An exposed β-strand poses a particular chemical problem. Its backbone offers hydrogen bonds to any chain that lines up beside it, so a binder has to hold that alignment while fitting its side chains to the neighbouring surface. The site here, on a Cupin 2 conserved barrel domain-containing protein from Alteromonadales, mixes hydrophobic strand residues with an acidic loop. The binder is a nanobody, numbered sequentially along its chain rather than by an antibody scheme. Structures and outcomes alike are computed, not measured, with a prediction model judging each variant's interface.

Target: MPCNQLNKGLGRFGIKYLAVLLAMFVSVSGAKPKLGSKEILLDNDKVQIVRLSYPVGTESGMHKLDYANRAVYFVKGGKLELVYADPQKASMVLVVEDGAASLQLAVEHNVKNIGDTEIVIIETEIK

Starting nanobody: DVQLVESGGGLVQPGGSLRLSCAASESLEELREIAWYRQGPGEQRELVAVIKNKLIRFYADSVKGRFTISRDNAKNMVYLLMSNLRPEDTAVYYCNRERDGPWGQGTQVTVSS

Backbone model:
């Protein structure tokens, strides 16, 4: 009903500002988070290996890993924000170069690409 | 076994810069992980930045874009370059290989107008 206010009080004036209001409305409708992609490369009773791709501005979504350990390899590095499910745990910013590798423990978190290039990760979850 | 000694703290105005140094007591072939922590008055010690093998750096969200961690293996040094400092950055800063200690003396950073 906010739009009725514009129709009543701004008859002739309201028309010349209509395009601006429509542009703002369209911008709001595009606010949903964009997700990266996950491709399963190998999945057996010992390990799962996946390729994760995070274009600029995409994120993983809040998730919990099924297994205690995972090995990660950055095919393409970049800048990531780790946001934890525990609200008492402050988020972290990672700056990672191409070719970096690490073993990480299972935690519930969301990973967001806050940089300006695509990030590509090979992740092995050890069952 | 390896001693880490912090230095470079001081009094600085808001918006200013400081570089903290963490000197290792011995030559290390490869430091797996060195971190900077800080503890403000009446606060718990918090993680500020971590450097692993030069290729991976972590930053607390409160310092992202303002602080840079780096290392120079030839000099056995880890650095924390702090820029655009704010009063809330006032703390004793510590470097450490492990999050549980032992802790050194630290280096005091005070940001005050």
């Amino acid at each position: 009903m906010p739009c009725n206010q514009l129709n009543k009080g701004l008859g002739r004036f309201g028309i010349k500002y209509l395009a601006v209001l429509l542009a703002m409305f369209v911008s709001v409708s595009g606010a949903k988070p964009k997700l990266g992609s996950k491709e399963i490369l190998l999945d057996n009773d010992k390990v799962q290996i996946v390729r994760l791709s995070y274009p600029v501005g995409t994120e993983s979504g809040m998730h919990k890993l099924d297994y205690a350990n995972r090995a990660v390899y950055f095919v393409k590095g970049g800048k990531l924000e780790l946001v934890y499910a525990d609200p008492q745990k402050a988020s972290m910013v990672l700056v990672v170069e191409d070719g970096a590798a690490s073993l990480q423990l299972a935690v519930e978190h969301n990973v967001k690409n806050i940089g300006d290039t695509e990030i590509v990760i090979i992740e092995t979850e050890i069952k | 076994d390896v001693q880490l000694v912090e230095s470079g703290g001081g009094l600085v105005q808001p918006g200013g810069s400081l570089r903290l140094s963490c000197a290792a007591s011995e030559s290390l072939e490869e430091l797996r992980e060195i971190a900077w922590y800080r503890q403000g008055p009446g606060e718990q010690r918090e993680l500020v930045a971590v450097i692993k093998n030069k290729l991976i750096r972590f930053y607390a969200d409160s310092v992202k874009g303002r602080f840079t961690i780096s290392r120079d293996n030839a000099k056995n040094m880890v650095y924390l370059l702090m820029s655009n400092l704010r009063p809330e950055d006032t703390a004793v800063y510590y470097c450490n290989r492990e999050r549980d200690g032992p802790w050194g003396q630290g280096t005091q950073v005070t940001v005050s107008s």

In the starting model, the binder's CDR2 runs alongside the target's strand. Binder residues L55, R57 and Y59 form backbone hydrogen bonds with target E97, V95 and V93 respectively, and framework D61 continues the pairing with target S91. Each variant is compared with the reference, the best design so far, which at first is this one. All changes are made in the binder.

The first variant is F58A+Y59D, in CDR2, where F58 rests on target L94 and Y59 on target V95. Predicted binding is far weaker. The model finds no convincing placement for the nanobody, probably because removing both rings strips away hydrophobic contact and puts a charge beside a valine.

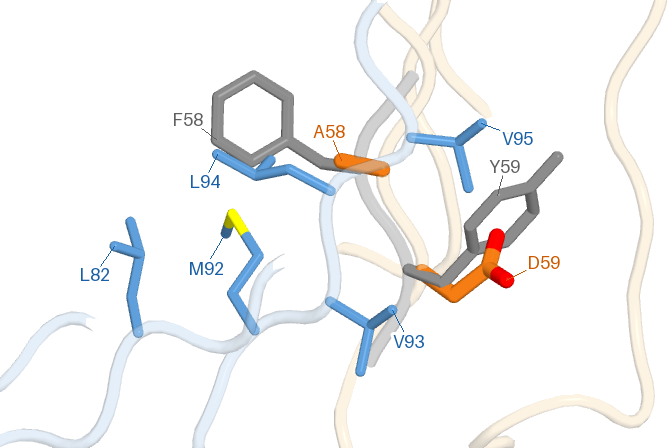
F58A+Y59D near target L94 and V95, with old side chains in gray, new ones in orange and target residues in blue. Dashes in these pictures mark polar contacts in a single prediction; a bond that most other predictions lack is treated as absent in the text.

L55Y+R57F+Y59K alters alternating positions along CDR2. L55 lies against target E97 and A100, R57 touches V95 and makes a salt bridge to E97, and Y59 also covers V95. The variant ranks far worse, with no reliable pose. The backbone could still pair in principle, but the side chains give up a salt bridge and a ring contact together.

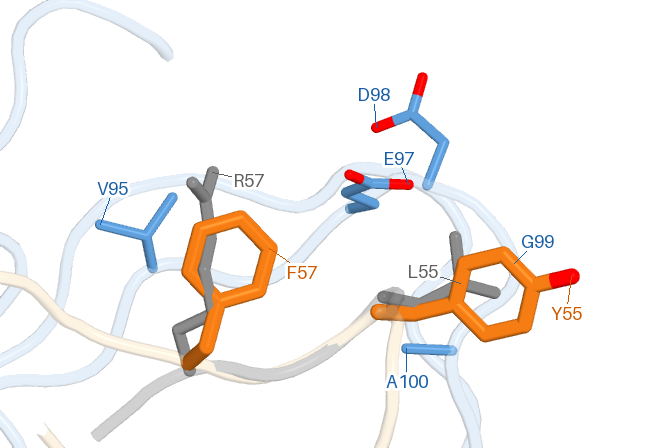
L55Y+R57F beside target V95, E97 and A100.

In K52A+L55I+F58L, the changes fall on a CDR2 lysine that grazes target S102, the leucine against E97 and A100, and the ring on L94. Predicted affinity decreases sharply, and the docking becomes uncertain. Both hydrophobic swaps look conservative, but they alter shape, and the three effects cannot be separated here.

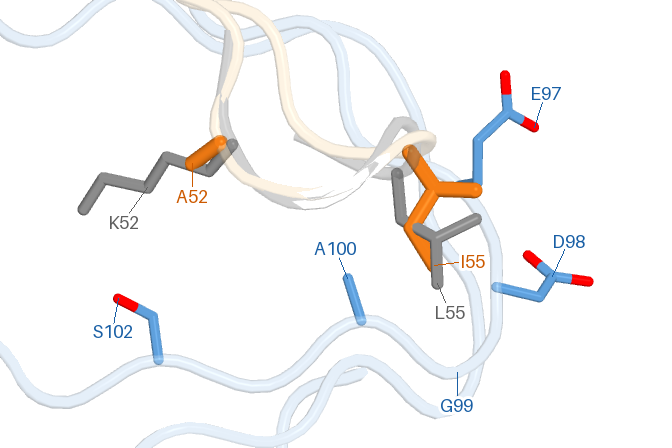
L55I and K52A, overlaid on the reference pose, near target E97, A100 and S102.

R57T+F58Y+Y59I rewrites the stretch that contacts target E97, L94 and V95. It scores far below the reference and yields no trustworthy complex. Threonine and isoleucine are generally comfortable in strands, but that may not make up for losing the arginine's charge and the tyrosine's broad face.

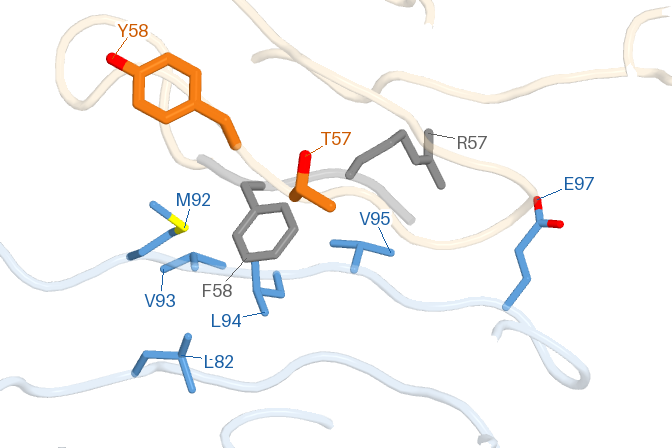
F58Y+R57T beside target L94, V95 and E97.

R57Q+F58W replaces the arginine paired with target E97 and the phenylalanine on L94. This variant comes out far behind in the prediction, without a settled pose. Glutamine can form hydrogen bonds but no salt bridge, and tryptophan needs more room, so either could be responsible.

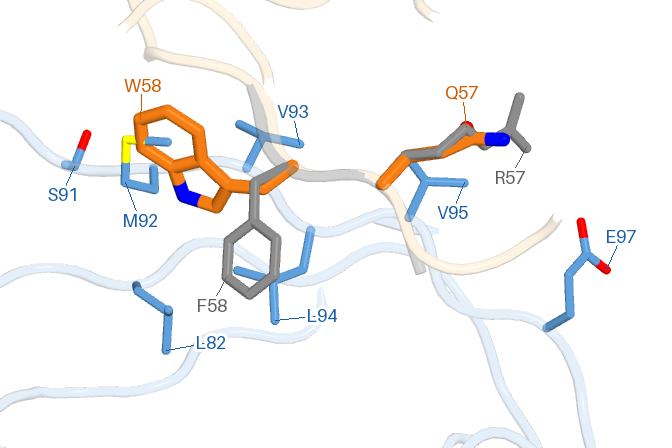
F58W+R57Q, overlaid on the reference pose, near target L94, V95 and E97.

R57I+F58W+Y59F changes the same two residues along with the tyrosine over target V95. Again predicted binding is much weaker and the placement is doubtful. Y59F removes only a hydroxyl, but its effect is hidden among the larger changes beside it.

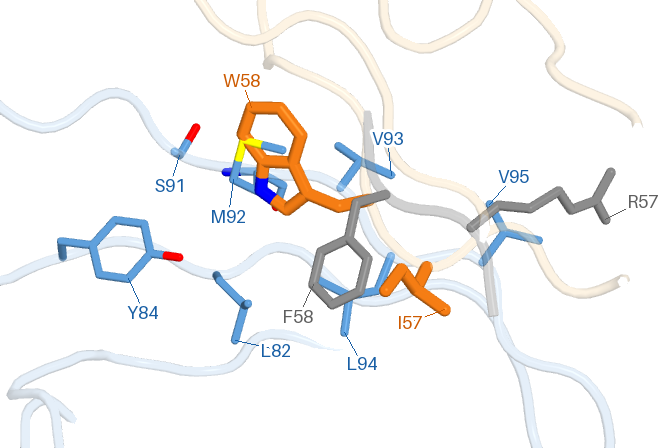
F58W+R57I, overlaid on the reference pose, near target V93, L94 and V95.

With R57V+F58V, valines take the places of the side chains reaching target V95, E97 and L94. The variant ranks far worse, and the model cannot place it with confidence. Valine is hydrophobic like the strand it faces, but it may be too short, and it offers E97 no charge.

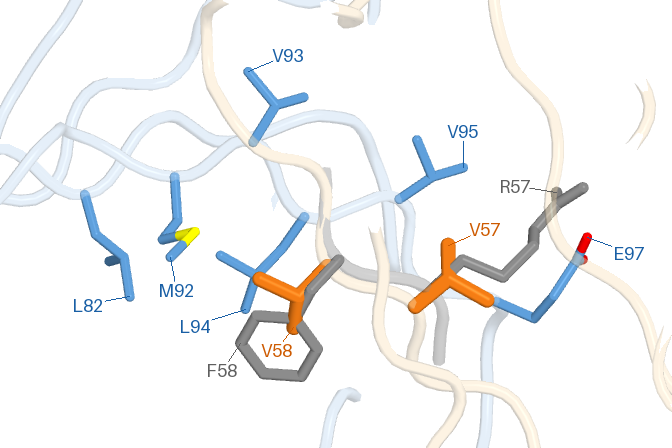
F58V+R57V beside target L94, V95 and E97.

R57L+F58R moves the arginine one step, from its place by target E97 to the position over L94. Predicted affinity decreases steeply, leaving no dependable pose. Neighbouring side chains in a strand point to opposite faces, so the charge probably ends up facing hydrophobic surface instead of its partner.

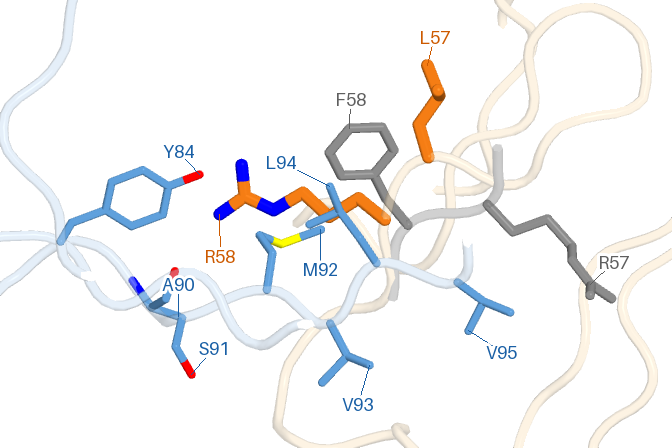
R57L+F58R, overlaid on the reference pose, near target M92, L94 and V95.

K52I+R57K+R99G changes the lysine near target S102, the arginine bridging to E97, and a CDR3 arginine with no lasting target contact. It scores far below the reference, with the binding mode unresolved. Keeping a positive charge at 57 is not enough in this combination. Lysine lacks arginine's reach and flat, hydrogen-bonding end, though the other changes may also contribute.

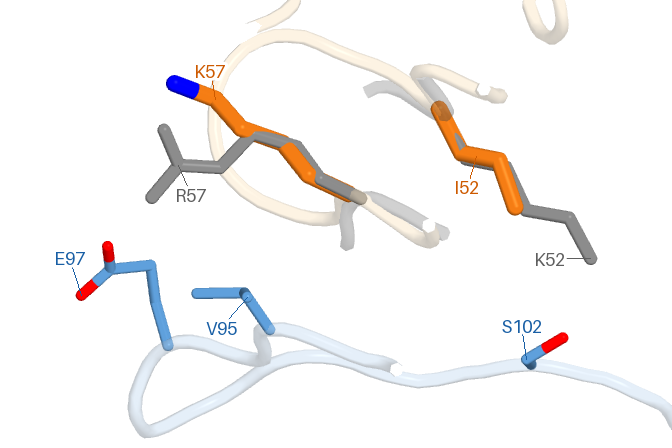
R57K and K52I, overlaid on the reference pose, near target V95, E97 and S102.

L55Y+I56F+Y59L involves the leucine on target E97 and A100, the isoleucine lying against V96 and A100, and the tyrosine on V95. The prediction puts it far behind and gives no firm pose. Two new rings may crowd the target's loop, and leucine may replace the tyrosine poorly.

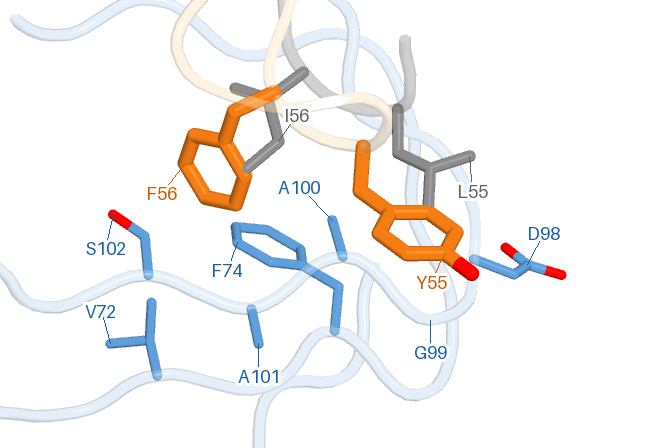
L55Y+I56F near target D98, G99 and A100.

K54R swaps a CDR2 lysine that only brushes target E97. It ranks about level with the reference and is not kept. The pose shifts, but arginine is just as loosely associated with E97, which suggests that the form of the positive charge matters little here.

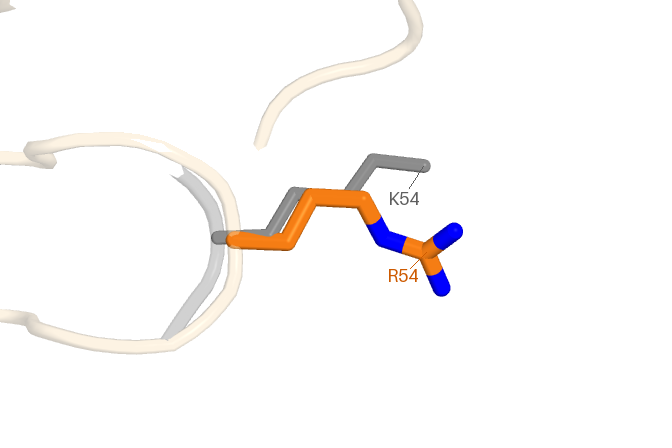
K54R, with the earlier binder overlaid on the new pose and no target residue close enough to draw.

E29A+K54E reverses the charge of that peripheral lysine and trims a CDR1 glutamate that has no regular contact with the target. Predicted binding is stronger, and this variant becomes the reference. A29 remains out of contact and E54 only skims target E97, but the pose shifts and binder F58 now also reaches target L82. That added hydrophobic contact may help. The contacts do not explain why an acid near E97 is acceptable, and neither change can take the credit alone.

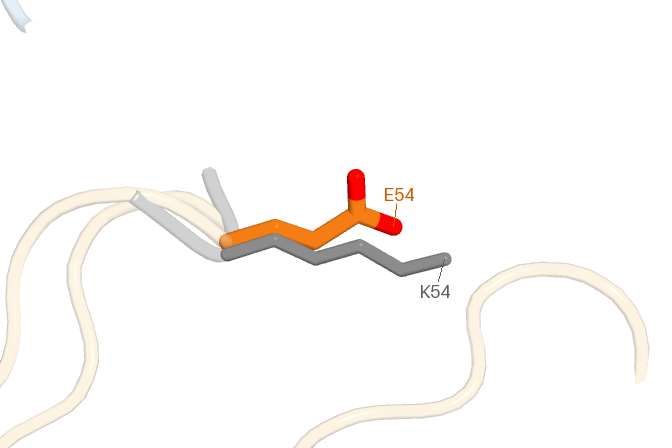
K54E, with no target residue close enough to draw.

F58M replaces the ring that now lies on target L82 and L94. Predicted affinity increases, and the change is carried forward. Methionine keeps the contact with L94 and exchanges L82 for M92. Its flexible, unbranched chain probably adapts to this hydrophobic patch better than a rigid ring does. Position 58 can therefore change, although the earlier substitutions there all came with other changes and cannot be ranked individually.

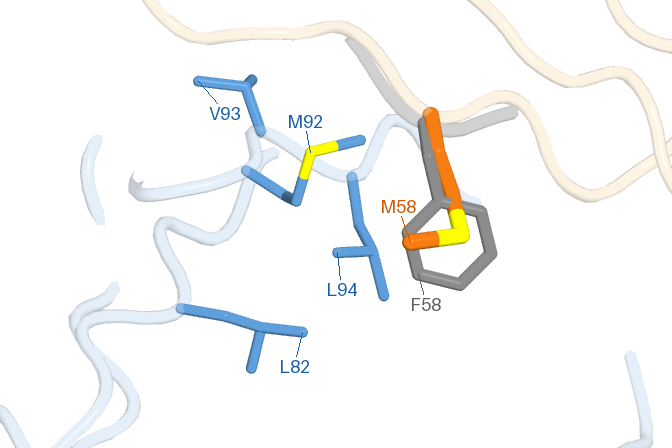
F58M among target L82, M92 and L94.

E98G removes a CDR3 side chain that makes no consistent contact with the target. The variant scores about the same as the reference, which stays in place. Glycine makes no contact either, as fits a position away from the interface.

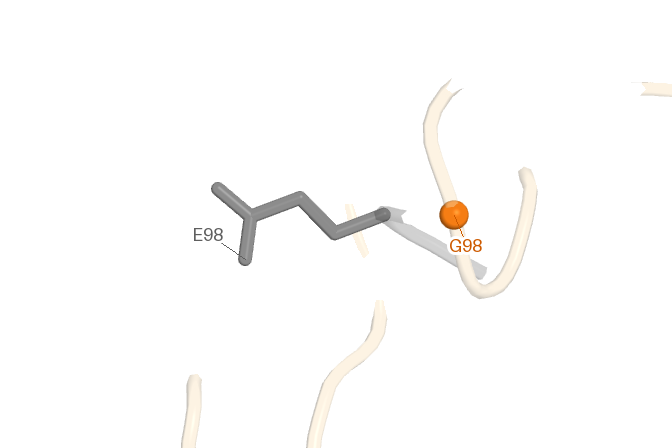
E98G in the binder, with no target residue close enough to draw.

K52S+L55T+I56L returns to CDR2, where K52 lightly touches target S102, L55 meets E97 and A100, and I56 meets V96 and A100. It ranks far worse, and no credible pose emerges. Threonine branches next to the backbone at 55, while leucine moves the branch outward at 56, and either could upset the fit against the target's loop.

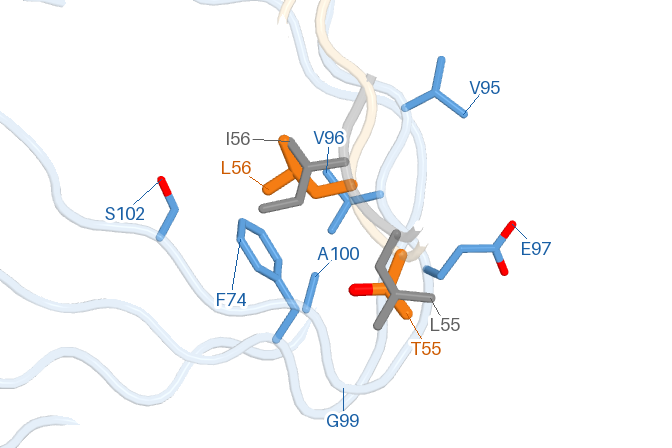
L55T+I56L near target V96, E97 and A100.

L55I, on its own, moves one methyl group in the side chain lying on target E97 and A100. Predicted binding is far weaker. Isoleucine keeps those contacts and the backbone hydrogen bond to E97, yet further along the strand binder Y59 loses its packing on target V95. A branch so close to the backbone may disturb how the strands lie together. This change could also account for the result of K52A+L55I+F58L.

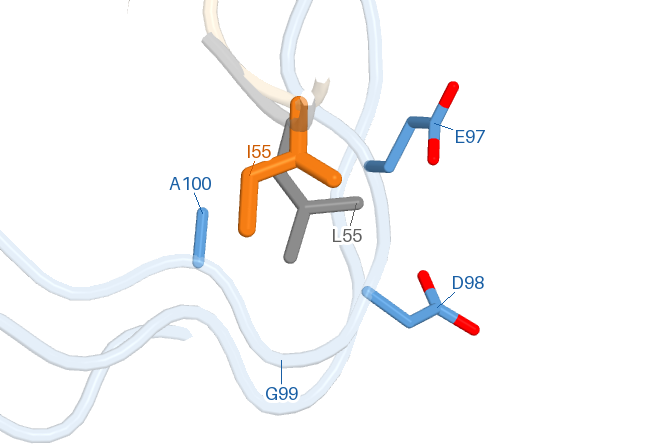
L55I beside target E97, D98 and A100.

Y59A removes the ring over target V95 from a residue whose backbone pairs with V93. It comes out far behind in the prediction, with no well-defined pose. Alanine can make the same backbone hydrogen bonds, so the side chain itself appears to be needed. That agrees with every earlier variant that replaced Y59.

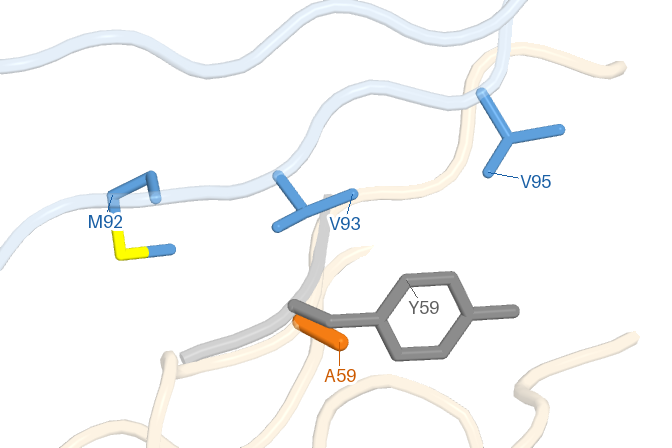
Y59A, overlaid on the reference pose, near target M92, V93 and V95.

R32D+L55K+R99G changes arginines in CDR1 and CDR3, neither in steady contact with the target, and the leucine on target E97 and A100. The variant scores above the reference and replaces it. D32 and G99 stay out of contact, while K55 preserves the backbone hydrogen bond to E97 and the packing on E97 and A100. Like leucine, lysine has no branch next to the backbone, and its charge may suit the target's acidic E97 and D98, although no new salt bridge appears. The gain belongs to the three changes together.

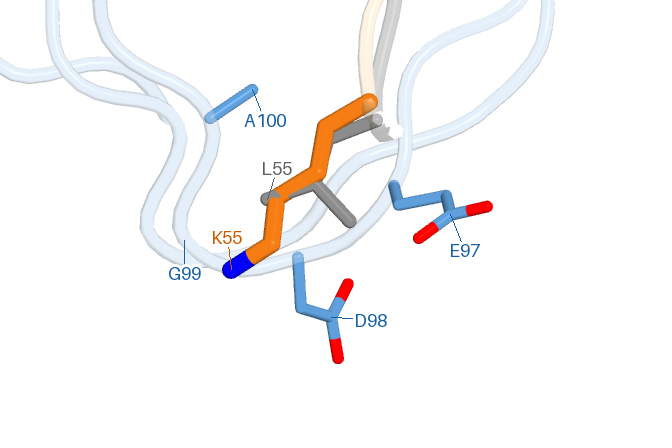
L55K beside target E97, D98 and A100.

This variant is the best overall, carrying E29A+R32D+K54E+L55K+F58M+R99G. It ranks far better than the starting nanobody, and its predicted interface is moderately confident.

Final nanobody: DVQLVESGGGLVQPGGSLRLSCAASESLAELDEIAWYRQGPGEQRELVAVIKNEKIRMYADSVKGRFTISRDNAKNMVYLLMSNLRPEDTAVYYCNREGDGPWGQGTQVTVSS

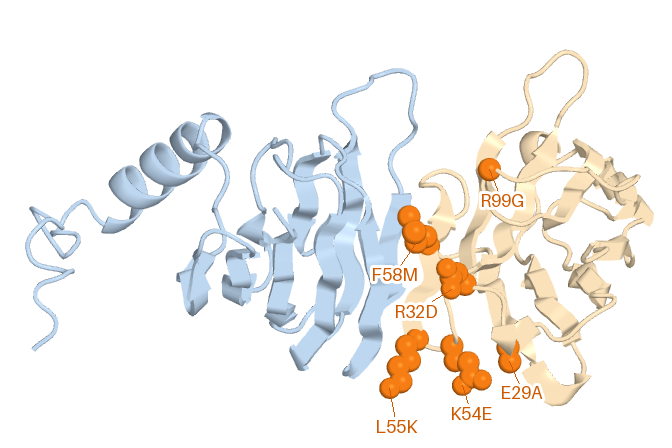
The final complex, with the target in pale blue, the binder in pale orange and the side chains that differ from the start as orange spheres.

For this target, the predictions favor a CDR2 that pairs as a strand, with the backbones of binder residues 55, 57, 59 and 61 bonded to target E97, V95, V93 and S91. Around that core in the final model, binder N53 hydrogen bonds to the backbone of target A101, and framework L47 and K64 rest on target M92 and V93. Binder D61 still sits near the like-charged target E81, an untested possible cost.

The favored side chains are a tyrosine at 59 to cover target V95, a flexible, hydrophobic methionine at 58 for M92 and L94, and a leucine or lysine at 55 against E97 and A100. Arginine at 57, bridging to E97, and isoleucine at 56, on V96 and A100, are best retained, although neither was changed alone. Positions outside this strand, such as 29, 32, 54, 98 and 99, appear more forgiving. The predictions argue against branching next to the backbone at 55, removing the ring at 59, and replacing several of the strand's contact residues at once.